# Mutational analysis of a nanobody designed against a ribonuclease P protein

The target was the ribonuclease P protein component from Cytophagales.

Target sequence: MTDRRYTLSKNERLCGKKNIQELFNEGSSFYFFPFKVYYSFNKNKTEGDHCALFTVPKRLFSKAVDRNLLKRKIKEAYRLNKPQFYNIPTSRPINIAYIYTARKMLNYSDIESSMIRCQKKLADNILNAQNDEEKN

Starting nanobody, numbered sequentially rather than by an antibody scheme: QVQLVESGGGLVQPGRSLRLSCAASGYISSKKVMAWYRQAPGKQRELVASILNSRYTKYADSVKGRFTISRDNGKNTVYLQMNSLKPEDTAVYYCNVLLYDYWGQGTQVTVSS

All structures and effects on binding were predicted in silico, not measured.

## 1. Variant S50L

In mutant S50L, predicted binding was greatly diminished relative to the starting design, which served as the initial baseline. Binder Ser50, in CDR2, had formed a hydrogen bond to the backbone of target Asn87. With leucine, the complex could not be modelled reliably. Leucine is bulkier and lacks a hydroxyl, so crowding or loss of that bond may have been responsible. Ser50 was retained.

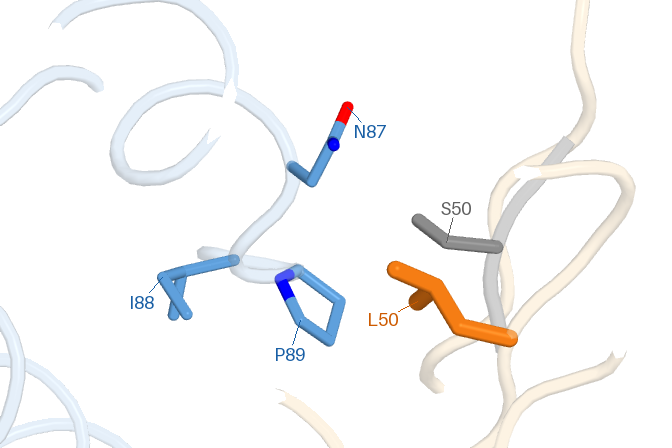
S50L beside target Asn87, Ile88 and Pro89, with the old side chain in gray, the new one in orange and target residues in blue. Each close-up shows one of several predicted models, with close polar atoms joined by dashes; some don't hold up in repeat predictions, and the text doesn't count them.

## 2. Variant K31N+L98I

The effect of K31N+L98I was to raise predicted affinity, and this variant became the baseline. In CDR1, binder Lys31 had only grazed target Leu127, Asn128 and Asn131, whereas the shorter Asn31 lay against Asn128 and hydrogen-bonded to it. In CDR3, Ile98 contacted target Asn87 and Ile88, as leucine had.

Elsewhere, the backbone of binder Ser30 gained a hydrogen bond to target Asn131, binder Lys32 a salt bridge with target Asp124, and binder Lys58 a hydrogen bond to the backbone of target Tyr86. This suggested a better-seated CDR1, although neither mutation was tested alone.

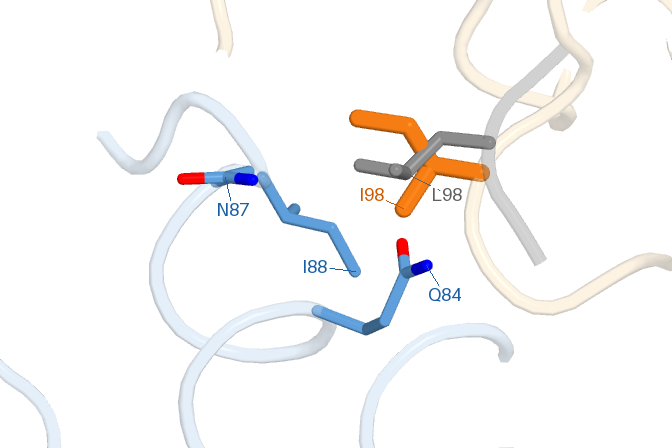
L98I with target Gln84, Asn87 and Ile88.

## 3. Variant S50R

The binder carrying S50R was predicted to fall far short of the baseline and was discarded. No dependable binding arrangement emerged. Arginine can donate hydrogen bonds, but its long, charged side chain probably could not fit where serine had met the backbone of target Asn87.

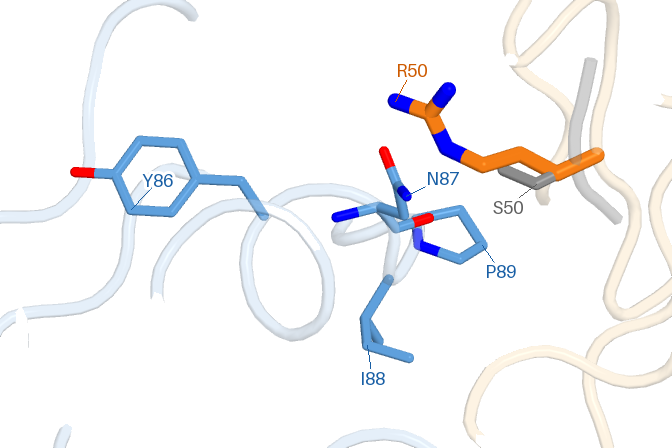
S50R near target Tyr86, Asn87, Ile88 and Pro89.

## 4. Variant K58G

Applied to the baseline, K58G was predicted to be highly detrimental to binding and was not kept. Binder Lys58, in CDR2, had hydrogen-bonded to the backbone of target Tyr86 and rested against Asn87 and Pro89. The glycine variant could not be placed with confidence, plausibly because it lacked both the amine and the aliphatic stem of lysine.

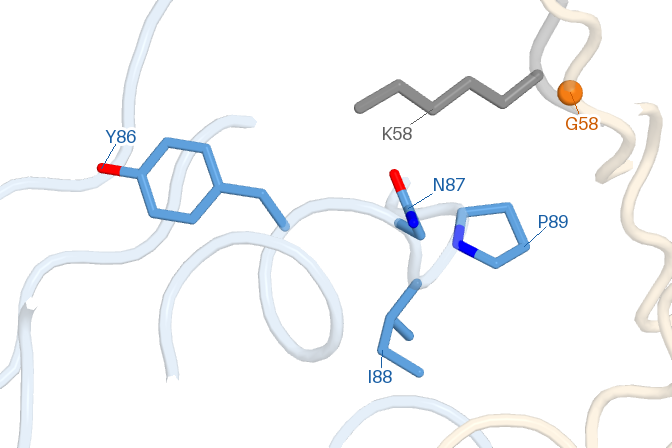
K58G alongside target Tyr86, Asn87, Ile88 and Pro89.

## 5. Variant N53K

For N53K, the computed outcome was a binder likely looser than the baseline, so Asn53 stayed. This CDR2 asparagine had hydrogen-bonded to target Asn131 and Glu134 while leaning on the latter. Lysine kept the Asn131 bond and formed a salt bridge with Glu134, but binder Ser30, Asn31 and Lys32 lost their polar links to the target. The longer side chain may have gained its charge pair at the cost of displacing CDR1.

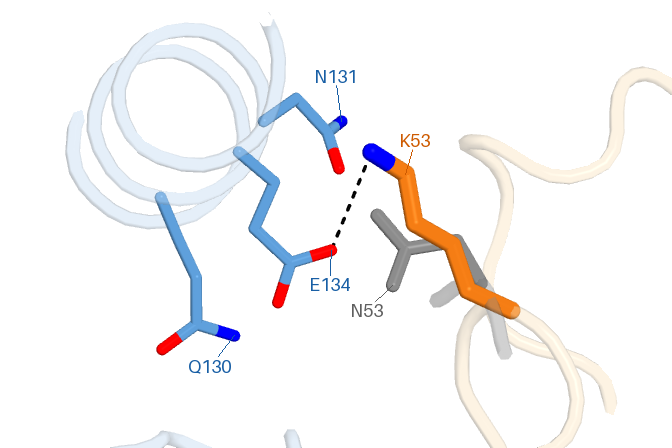
N53K with target Gln130, Asn131 and Glu134.

## 6. Variant K32E+L52T

With K32E+L52T, the modelled binder appeared to bind less tightly, and neither mutation was kept. In CDR1, Lys32 had paired with target Asp124, whereas glutamate, which shares the charge of aspartate, made no stable contact. In CDR2, Leu52 had touched target Leu127 and Asn131, whereas threonine met Pro89 instead.

Binder Asn53 also lost its contacts with target Asn131 and Glu134. New hydrogen bonds from binder Asn31 and Ser54 to target Asn131, and contact between binder Ser50 and target Pro89, evidently did not compensate. The contributions of the two mutations could not be separated.

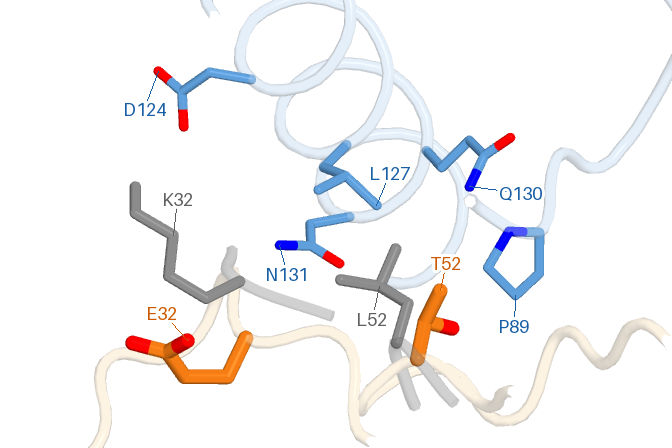
K32E+L52T among target Pro89, Asp124, Leu127, Gln130 and Asn131.

## 7. Variant S50D+L52F

In mutant S50D+L52F, predicted binding was severely diminished, leaving the baseline unchanged. Binder Ser50 had bonded to the backbone of target Asn87, and binder Leu52 had lain against target Leu127 and Asn131. The double mutant yielded no trustworthy complex. The earlier Ser50 variants made aspartate a plausible cause, but the larger phenylalanine could also have interfered.

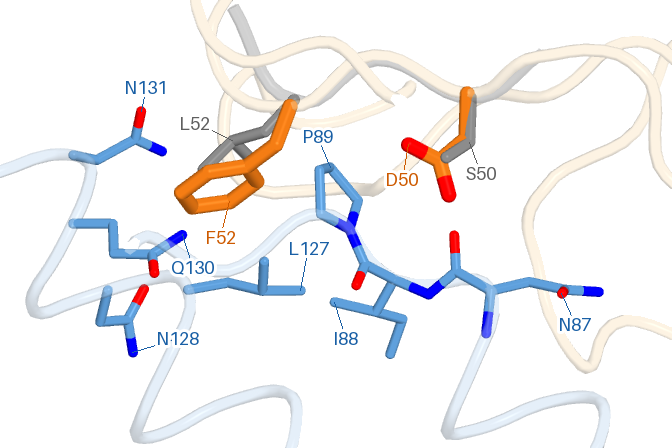
S50D+L52F superimposed on the baseline pose, with target residues including Asn87, Pro89, Leu127 and Asn131.

## 8. Variant N53Q

The effect of N53Q was to lower predicted affinity, and it was set aside. Binder Gln53 still hydrogen-bonded to target Asn131 but no longer engaged Glu134, which formed a salt bridge with binder Arg55. The same CDR1 interactions disappeared as with lysine. Because glutamine keeps the amide and adds only a methylene group, side-chain length seemed to matter here.

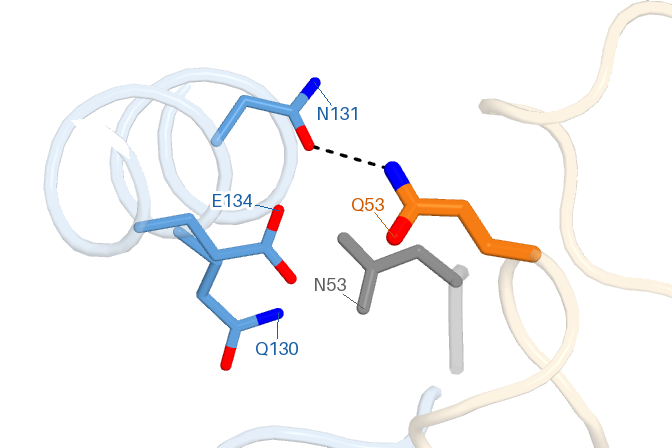
N53Q beside target Gln130, Asn131 and Glu134.

## 9. Variant S30G

The binder carrying S30G roughly matched the baseline in predicted binding. This CDR1 position hydrogen-bonded to target Asn131 through its backbone, and glycine did the same, suggesting that the serine side chain contributed little. The baseline kept Ser30.

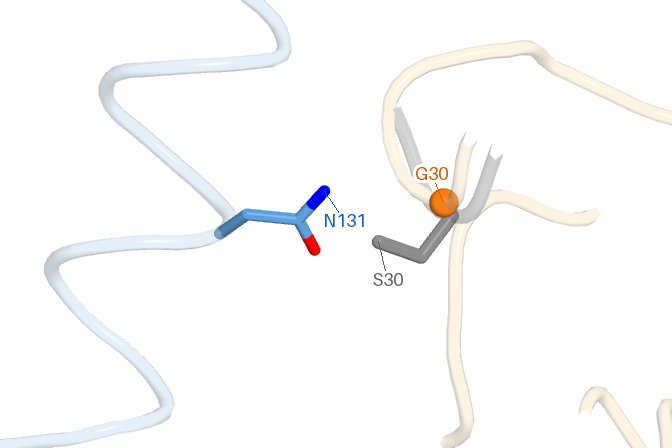
S30G next to target Asn131.

## 10. Variant L99F

Applied to the baseline, L99F was predicted to benefit binding and was carried forward with K31N+L98I. Binder Leu99, in CDR3, had contacted target Gln84, Ile88 and Lys120. Phenylalanine kept these partners and also reached target Phe85, Gln119 and Ala123, while its backbone hydrogen bond moved from Lys120 to Gln84. Binder Ile98 gained contact with target Gln84 too.

The aromatic ring probably filled the space between these helical segments more completely. That apparently outweighed losing the salt bridge from binder Lys32 to target Asp124 and the hydrogen bond from framework Tyr37 to target Asn87.

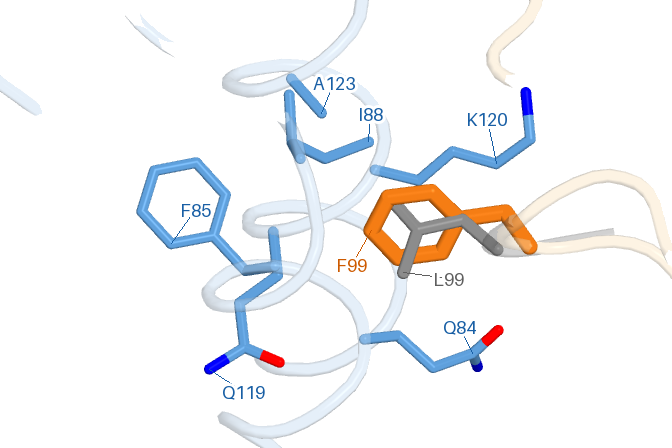
L99F among target Gln84, Phe85, Ile88, Gln119, Lys120 and Ala123.

## 11. Variant S50F

For S50F, the computed outcome was a binder likely far looser than the baseline, and it was rejected. Phenylalanine cannot reproduce the side-chain hydrogen bond from binder Ser50 to the backbone of target Asn87, and the binding geometry was again unresolved. Aliphatic, basic, acidic and aromatic replacements, all larger than serine, had fared alike, which pointed to limited room.

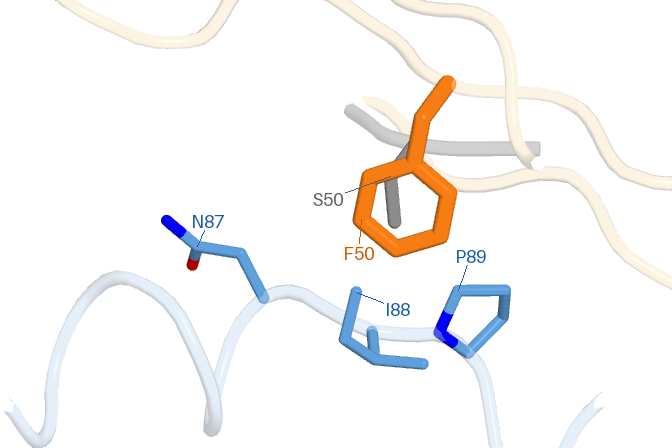
S50F near target Asn87, Ile88 and Pro89.

## 12. Variant N53H

With N53H, the modelled binder appeared to bind much less tightly, so Asn53 was retained. Histidine preserved the hydrogen bonds to target Asn131 and Glu134 but leaned on Asn131 rather than Glu134, which gained a salt bridge with binder Arg55. Binder Ser30 and Leu52 lost their interactions with target Asn131, and binder Tyr56 lost its hydrogen bond to target Glu133. The ring may have disturbed its neighbours, though these changes only partly explained so large a drop.

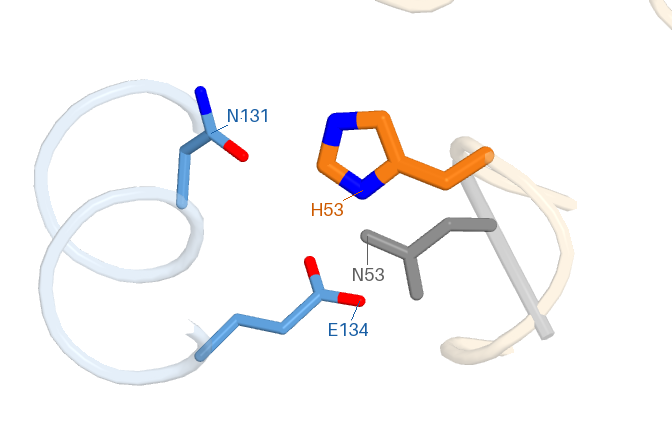
N53H with target Asn131 and Glu134.

## 13. Variant V33A

In mutant V33A, predicted binding was enhanced, and the mutation joined the baseline. Binder Val33, in CDR1, had touched target Ile88, Pro89 and Leu127, whereas alanine touched only Leu127. Binder Asn31 gained close contact with target Asn128 and a hydrogen bond to Asn131. Meanwhile, binder Phe99 lost contact with target Ile88, and binder Lys32 approached the like-charged target Lys120. The smaller residue may have let CDR1 settle against the helix, but the contacts gave no clear explanation.

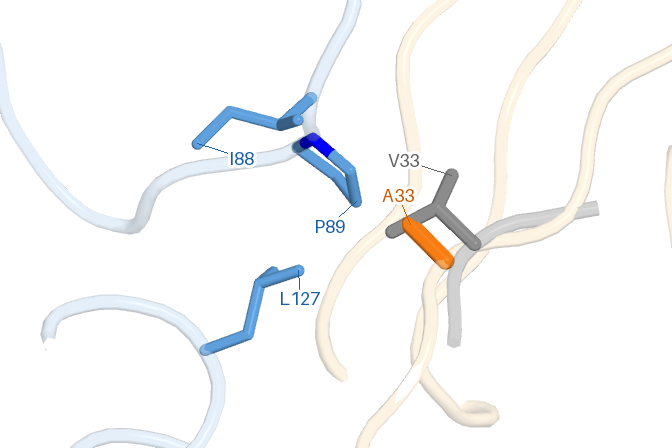
V33A beside target Ile88, Pro89 and Leu127.

## 14. Variant F99Q

The effect of F99Q was to lower predicted affinity sharply, and it was not adopted. The packing of binder Phe99 against target Gln84, Phe85, Gln119, Lys120 and Ala123 gave way to a hydrogen bond to Asp124, and the backbone bond shifted from Gln84 to Lys120.

Binder Tyr37 regained its bond to target Asn87, and binder Lys32 no longer lay close to target Lys120. However, binder Asn31 lost its bond to target Asn131, and binder Tyr100 its packing against target Lys120. Polar bonds seemed a poor substitute for the ring's nonpolar surface.

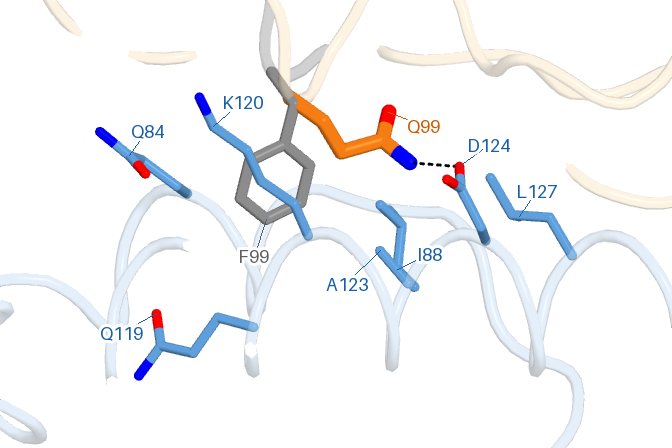
F99Q among target residues including Gln84, Gln119, Lys120, Ala123 and Asp124.

## 15. Variant F99L

The binder carrying the reversion F99L underperformed the baseline in predicted binding, so Phe99 remained. Leucine contacted target Gln84 and Lys120 but did not reach Phe85, Gln119 or Ala123, and the backbone bond to Gln84 was absent. Target Lys120 also lost its packing with binder Tyr100 and its proximity to binder Lys32. The penalty was milder than with glutamine, consistent with a site favoring both hydrophobicity and size.

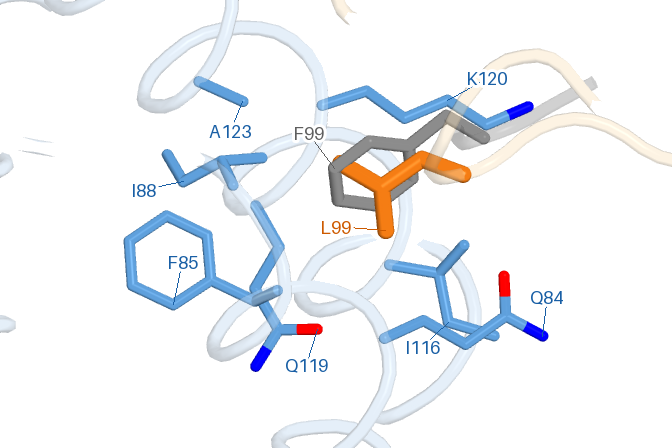
F99L with target residues including Gln84, Phe85, Gln119, Lys120 and Ala123.

## Final design and target preferences

The best design carried K31N+V33A+L98I+L99F and was predicted to bind far better than the starting nanobody.

Final sequence: QVQLVESGGGLVQPGRSLRLSCAASGYISSNKAMAWYRQAPGKQRELVASILNSRYTKYADSVKGRFTISRDNGKNTVYLQMNSLKPEDTAVYYCNVIFYDYWGQGTQVTVSS

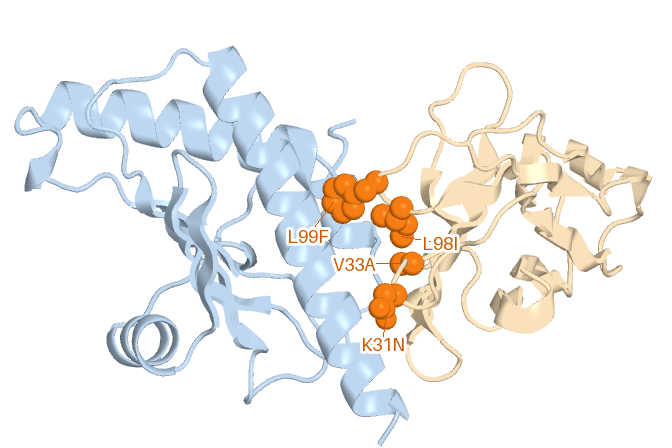
The whole final complex, with the target in pale blue, the binder in pale orange and side chains that differ from the start as orange spheres.

The predictions favored a binder that engaged both the target segment from Gln84 to Ser91 and the helical stretch from Gln119 to Glu134. In CDR3, they favored a large aromatic side chain at position 99 to span these regions, with phenylalanine ahead of leucine and glutamine far behind. In CDR1, they favored alanine over valine at position 33. A short amide at binder position 31 and isoleucine at 98 helped as a pair, while position 30 acted through its backbone and tolerated glycine.

In CDR2, the predictions favored keeping a small hydroxyl at position 50 for the backbone of target Asn87, a short amide at 53 for target Asn131 and Glu134, and lysine at 58 against target Asn87 and Pro89. They disfavored larger residues at binder positions 50 and 53, removal of the Lys58 side chain, and the K32E+L52T combination. They also disfavored gaining a salt bridge or hydrogen bond at the expense of the surrounding fit.